The target was subunit K of eukaryotic translation initiation factor 3 from Galdieria, part of a complex that helps start protein synthesis. The binding site was a broad surface of helices and loops, with hydrophobic side chains interspersed among polar and charged ones.

Target sequence: MEELSQQVNDLLQSRRYDPDILIDLERYVEAQCLEGAYDGDANLACLKLYQFYPEKTNFSIVSKILLKALAALPSSDFISCLYLLGEKTQREVPVATVISWADALESGNFVDFWNSLQNNKDIIKGLPGIEDSFREFMLAVISRTYFRIHLSVLQKLLCLSQDDLIRFLNKHGMTNITNDILQFPSTEENQPRPKTIGEQLPLRKVLESLSNYSIHS

The starting design was an 88-residue minibinder with four helices: MTDEDEQKEFRKNFKKRQKRKMKEFERQFEKALKKAKPDSDEEAELRRKILKILRDPEFQKYMNFLFARGEKIDEEAVVKAMKLLLKR

Folding the sequences together gives this model.
């Protein structure tokens, strides 16, 4: 991995727009998936080359890049990936299926997400641990939505057996269980009357950054 | 209560939370824009484009992912997303 990462970094410095580096970028995507690594810049460069050379597009690689970017949220890489893809590419299987998974996650349709994934397991072949990455996202979402939840509901939302759920919860420090009800750690968002804080963006700085970008570009 | 009913209730509660968070973010952003008078016609046009981005479905989808996790919002990530959408 480290040798391939260095090779790709060198190629991106000297040959970023040369379509002949695609095979190295694609090999690097596969390695990231297998080893649980993430290099968003290299993955976006791969998609950019597909944008310039649509006939060279490898839809399996595109789906893997999207899956890694989706697992990398809150990074903005996923929206960047979608911007680089044309409408035709977004409609192609397996790409369209991965995009539908993102829609399901964004809308809280976790059971629909799992049903689709079970019918499309070939798409996640070569990405060990990706299911648990999605479960970690879901657990974070659920813990901010509820203060308490029945284990039976959590099993369905996370697509886990009871034994696997207990192991998963213990791994993540979620051990406050009484009478089959898990109580999440207190946060400002999971109280009966949640406070409106913690997501404050320094809007003045955002405006200044965007104004400077427009002036200098 | 069936498994389907429980899942529908989760989705309903989640969607309400996400709508509330997005509306509050929009109000705060619009309020900040109104307080700062633009220095030029070019800046005034940029601000109108930014307000349009707040309603853009892809931007709202990204913000909804950020709200879902409940972590502090990374300013650089939001700026990067907005810069991308300004190019369209």

Every structure and binding effect described here was computed rather than measured. Each variant was made from the running best, the most favorable design up to that point, and compared with it. Edits always refer to binder residues.

The first variant was Ile50Val + Asn64Phe. Ile50, in helix 2, rested against the target's Leu210, while Asn64, in helix 3, hydrogen-bonded to the target's Glu106. Per the model, binding moved downward, and the starting design remained the running best. The shorter valine hardly reached Leu210, and phenylalanine lay against Glu106 without the hydrogen bond. Either loss could have been responsible, since the edits came together.

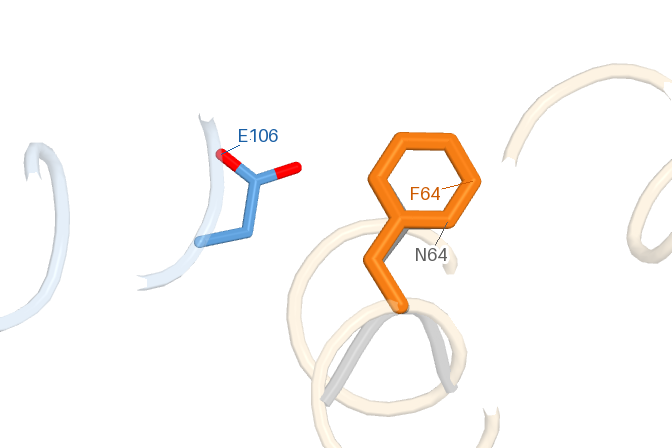
Asn64Phe beside the target's Glu106, with the old side chain in gray, the new one in orange and the target in blue. These views use one predicted model apiece and draw its polar contacts as dashes; the description keeps to bonds found in a majority of the models.

Phe10Arg changed a helix 1 residue whose ring sat among the target's Gly108, Phe110, Ile142, Thr145, Tyr146 and Leu157. Under this edit, predicted binding was worse, and it was dropped. Arginine touched and hydrogen-bonded to Tyr146 but lost the rest of the pocket. A charged group is costly to bury, so this largely hydrophobic pocket probably suited it poorly.

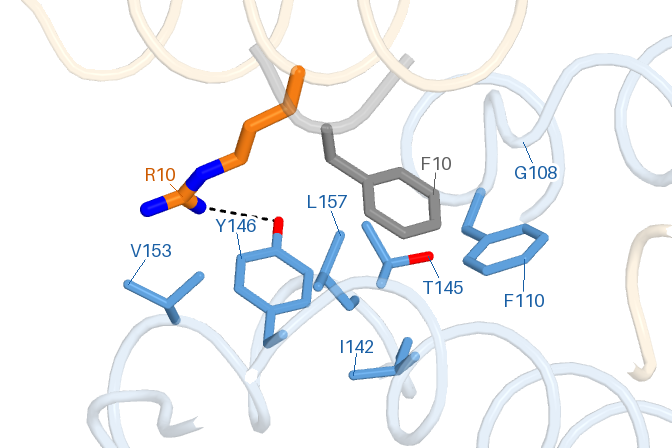
Phe10Arg with target residues including Phe110, Ile142, Tyr146 and Leu157.

Gln7Pro replaced a glutamine near the start of helix 1 that touched the target's Val111. In this variant, the binder's modelled hold was stronger, and it became the running best. Proline kept Val111 and also reached the target's Lys156. Farther along the helix, the binder's Lys21 and Glu24 gained contacts with the target's Gln200 and Ile197, respectively. Proline usually disrupts helices but is better tolerated near their beginnings, and here its rigid ring may have helped seat the helix.

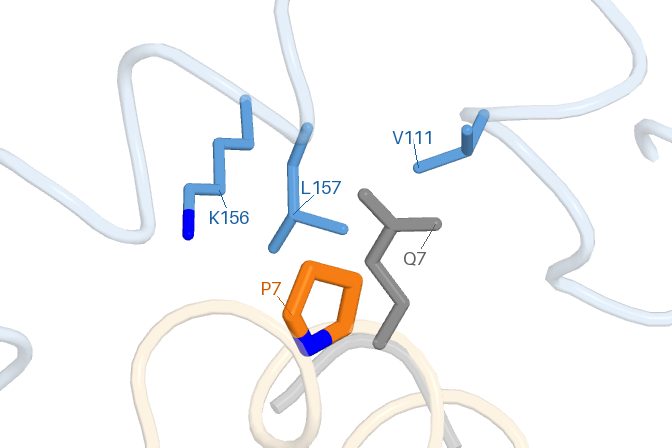
Gln7Pro with the target's Val111, Lys156 and Leu157.

Leu84Tyr altered a helix 4 residue lying against the target's Ser80 and Tyr83. The edit was predicted to hinder binding and was not kept. Tyrosine had the same two partners, so local contacts did not explain the result. Helix 1 did lose contacts with the target's Ile197, Gln200 and Leu203, hinting that the larger ring shifted the binder.

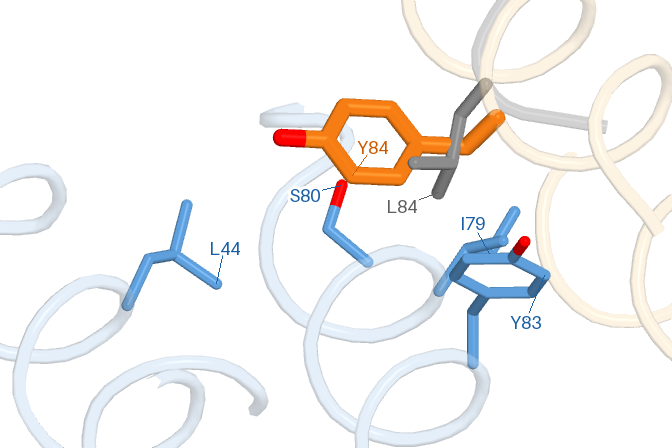
Leu84Tyr with the target's Leu44, Ile79, Ser80 and Tyr83.

Leu46Thr put a smaller, more polar residue into helix 2, where leucine touched the target's Ile215. The model suggested that affinity stayed about where it was, so leucine remained. Threonine still reached Ile215, and this contact apparently did not need leucine's full bulk.

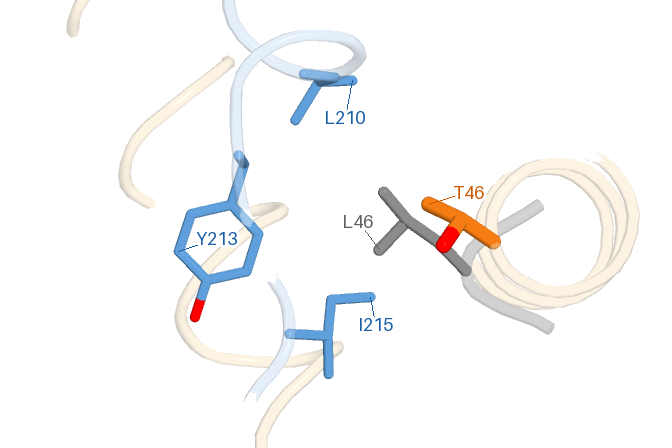
Leu46Thr with the target's Leu210, Tyr213 and Ile215.

Next came Phe14Val + Ile53Val. Phe14, in helix 1, contacted the target's Ser107, Gly108 and Val141, whereas Ile53, in helix 2, had no lasting target partner. Computed binding moved upward, and both edits joined Gln7Pro in the running best. Val14 retained only Val141, and a few other contacts lapsed, including that between the binder's Pro7 and the target's Lys156. However, the binder's Glu6 formed a salt bridge with Lys156, its Arg17 met the target's Arg144, and its Gln18 hydrogen-bonded to the backbone of the target's Glu106. A smaller side chain may have let helix 1 settle differently, although Ile53Val could also have contributed from within the binder.

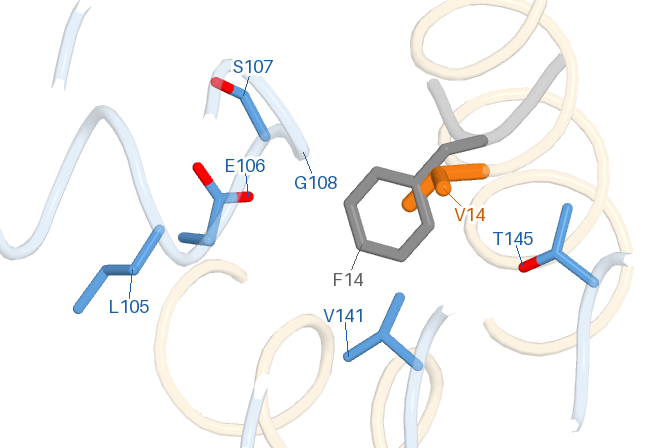
Phe14Val with target residues including Ser107, Gly108 and Val141.

Ala81Leu enlarged a helix 4 residue that only grazed the target's Ser76 and Ile79. Predicted binding was essentially unaffected, and alanine stayed. Leucine made fuller contact with both residues, but the binder's Leu85 lost its own contact with Ile79. The added bulk seemed to redistribute packing with little net benefit.

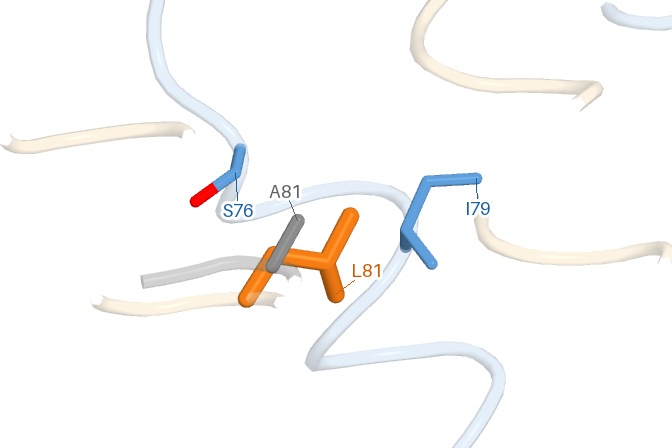
Ala81Leu with the target's Ser76 and Ile79.

Glu4Ala + Asn13Arg changed two helix 1 residues. Glu4 made no consistent target contact, and Asn13 hydrogen-bonded to the target's Tyr146. The binder's expected hold was about the same, and neither edit was adopted. Arginine lay along the target's Thr145 and Tyr146 without that hydrogen bond, while salt bridges to the target's Lys156 and Glu189 were lost elsewhere. New packing may have offset the missing polar interactions.

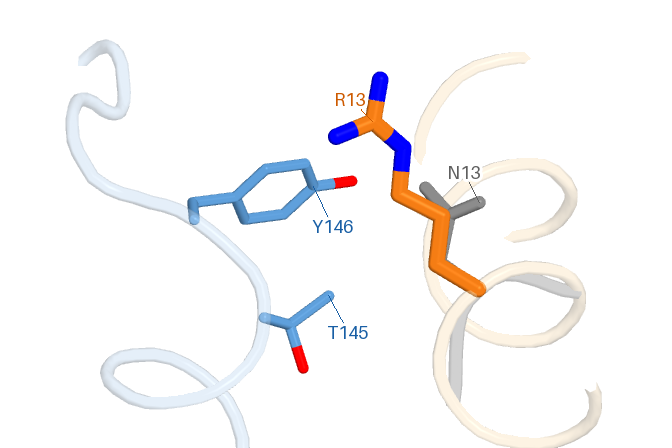
Asn13Arg with the target's Thr145 and Tyr146.

Phe10Leu + Val79Leu edited both the pocket-filling phenylalanine and a helix 4 valine that touched the target's Val206 and Ser209. In the model, the pair hindered binding, and it was set aside. Leu79 kept both partners, and Leu10 kept all of the pocket except the target's Gly108. The binder's Asp3 and Glu6 also lost their salt bridges to the target's Lys156. Leucine may have filled the pocket less well than a flat ring, though its effect could not be separated from that of Val79Leu.

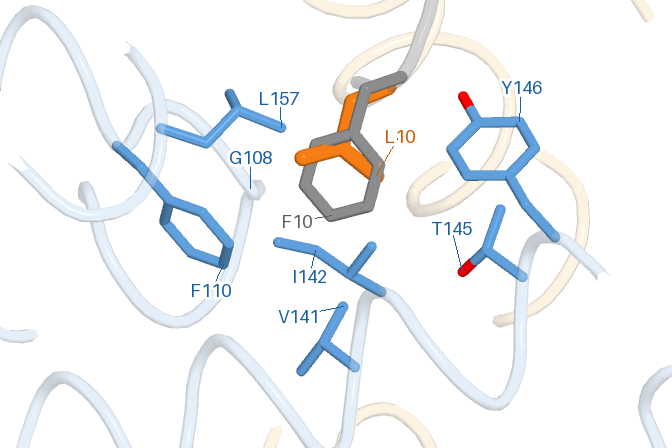
Phe10Leu with target residues including Gly108, Phe110, Ile142 and Tyr146.

Phe10Tyr + Phe59Leu added a hydroxyl to the ring in that same pocket and replaced a helix 3 residue that brushed the target's Ile79. The model put affinity far lower than before, and both edits were discarded. Tyr10 lost the target's Gly108 and a backbone hydrogen bond to its Tyr146, bonding instead to the backbone of its Ile142. Leu59 had no stable target contact. The hydroxyl may have forced the ring into a poorer position, but removing Phe59 could also have disturbed the binder's own packing.

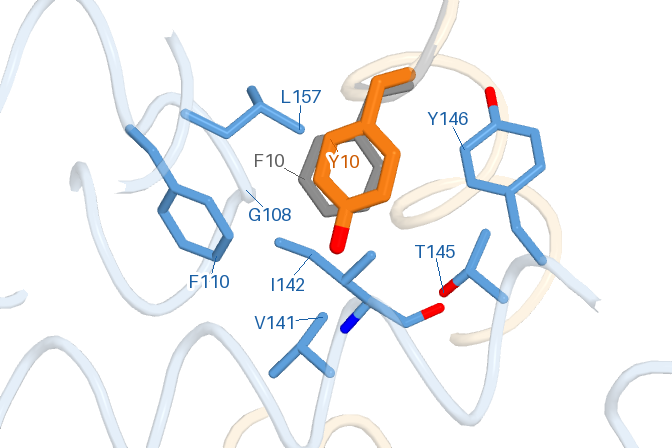
Phe10Tyr with target residues including Gly108, Ile142, Tyr146 and Leu157.

Glu4Ala was then tried alone, removing a charge that had no regular partner on the target. Per the model, binding moved neither up nor down to any clear degree, and the running best stood. Alanine did not engage the target either. This suggested that Asn13Arg had also been roughly neutral in the earlier pair.

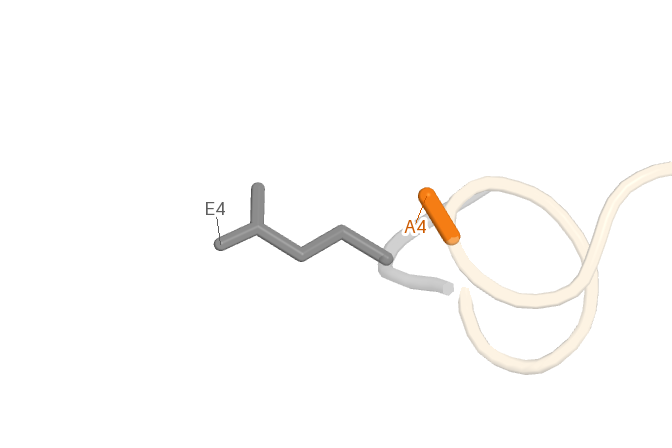
Glu4Ala, with no target residue near enough to be drawn.

Asp3Glu lengthened a helix 1 side chain that lay against the target's Lys156 and formed a salt bridge with it. Computed binding was largely unaffected, so aspartate was retained. Glu3 replaced those contacts with a hydrogen bond from its backbone to Lys156, implying that this particular salt bridge was dispensable.

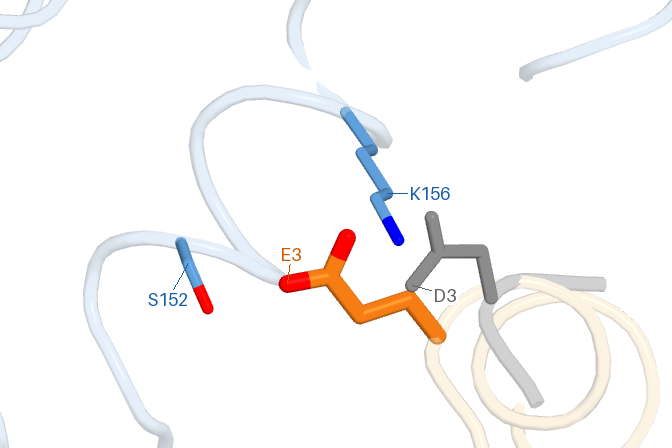
Asp3Glu with the target's Ser152 and Lys156.

Glu4Ala + Ala81Leu combined an edit at a position without target partners and one that lightly touched the target's Ser76 and Ile79. The binder's predicted hold was practically unchanged, and the pair was not carried forward. Leu81 again met both target residues while the binder's Leu85 lost Ile79. Two individually neutral edits showed no sign of reinforcing each other.

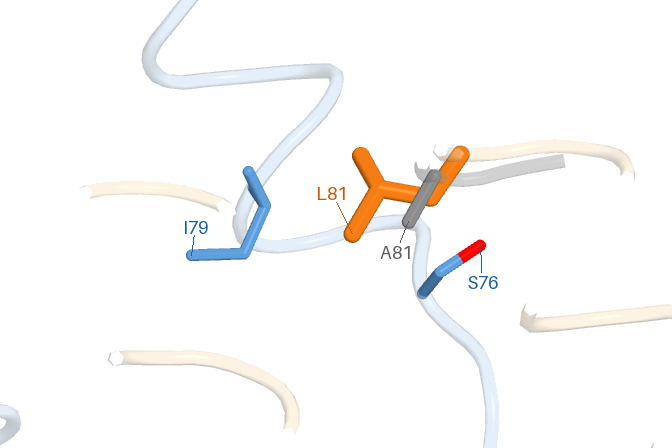
Ala81Leu in the paired variant, with the target's Ser76 and Ile79.

Phe65Met replaced a helix 3 ring surrounded by the target's Leu70, Leu73, Ala102, Leu105, Glu106 and Phe137. The edit was modelled as roughly binding-neutral, and phenylalanine stayed. Methionine lost Leu70 and Ala102 but held the others, while the binder's Tyr62 and Arg69 gained packing against the target's Ile79 and Leu73, respectively. A flexible hydrophobic chain seemed an adequate substitute in this pocket.

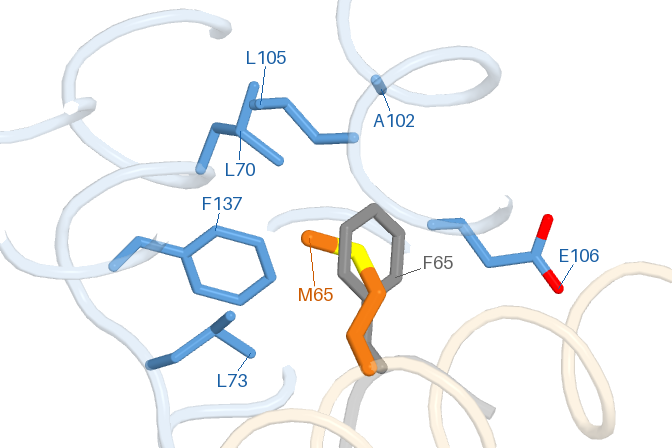
Phe65Met with the target's Leu70, Leu73, Ala102, Leu105, Glu106 and Phe137.

Asp3Asn + Leu86Phe removed a charge paired with the target's Lys156 and enlarged a helix 4 residue that just reached the target's Leu210. The model suggested lower affinity than before, and the running best was kept. Asn3 still contacted Lys156 without a salt bridge, and Phe86 found no steady partner. The binder's Phe29 and Leu33 lost the target's Leu207, and its Ile73 lost the target's Leu201. Because Asp3Glu had shed the salt bridge at little predicted cost, disturbed packing around Phe86 was a plausible cause, but neither edit was tested alone.

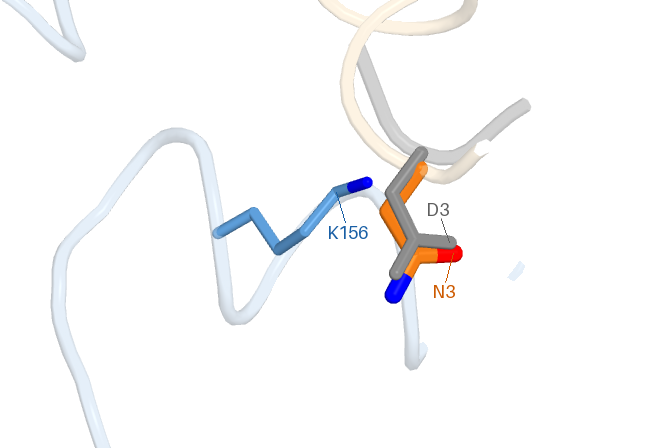
Asp3Asn with the target's Lys156.

The overall best design carried Gln7Pro + Phe14Val + Ile53Val, and its predicted binding was far better than that of the start, with a confidently modelled interface.

Final sequence: MTDEDEPKEFRKNVKKRQKRKMKEFERQFEKALKKAKPDSDEEAELRRKILKVLRDPEFQKYMNFLFARGEKIDEEAVVKAMKLLLKR

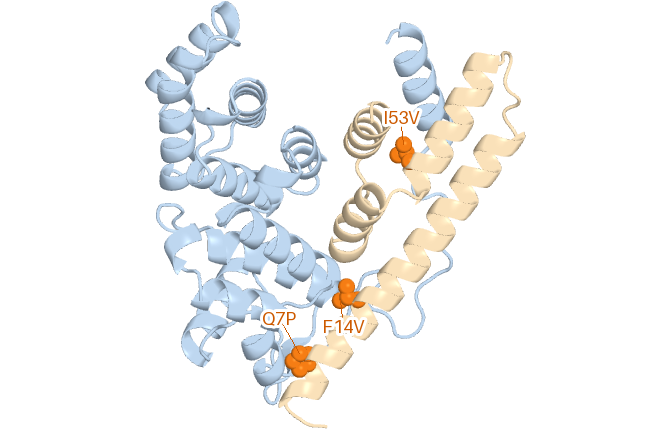
The final complex, with the target in pale blue, the binder in pale orange and the side chains that differ from the start as orange spheres.

Taken together, the predictions favored a binder anchored in two largely hydrophobic pockets. Binder position 10, facing the target's Phe110, Ile142 and Leu157, did best with phenylalanine, while position 65, facing the target's Leu73, Leu105 and Phe137, accepted phenylalanine or methionine. Proline was favored at position 7, as were valines at 14 and 53 as a pair. The binder's Phe25, Phe29, Leu33, Ile50 and Val79 covered the target's nonpolar side chains from Leu201 to Leu210, and polar binder residues met the target's Glu106, Lys156 and Glu189, though most of these contacts were not tested individually.

The predictions argued against arginine at binder position 10 and tyrosine at 84. Less certainly, because the edits came in pairs, they disfavored leucine or tyrosine at 10, along with the accompanying leucines at 79 and 59, as well as Ile50Val + Asn64Phe and Asp3Asn + Leu86Phe. The edits tried at 4, 13, 46 and 81 made little difference. Extra bulk brought no predicted gain, and the favored design kept its pocket anchors while using compact side chains beside Phe10.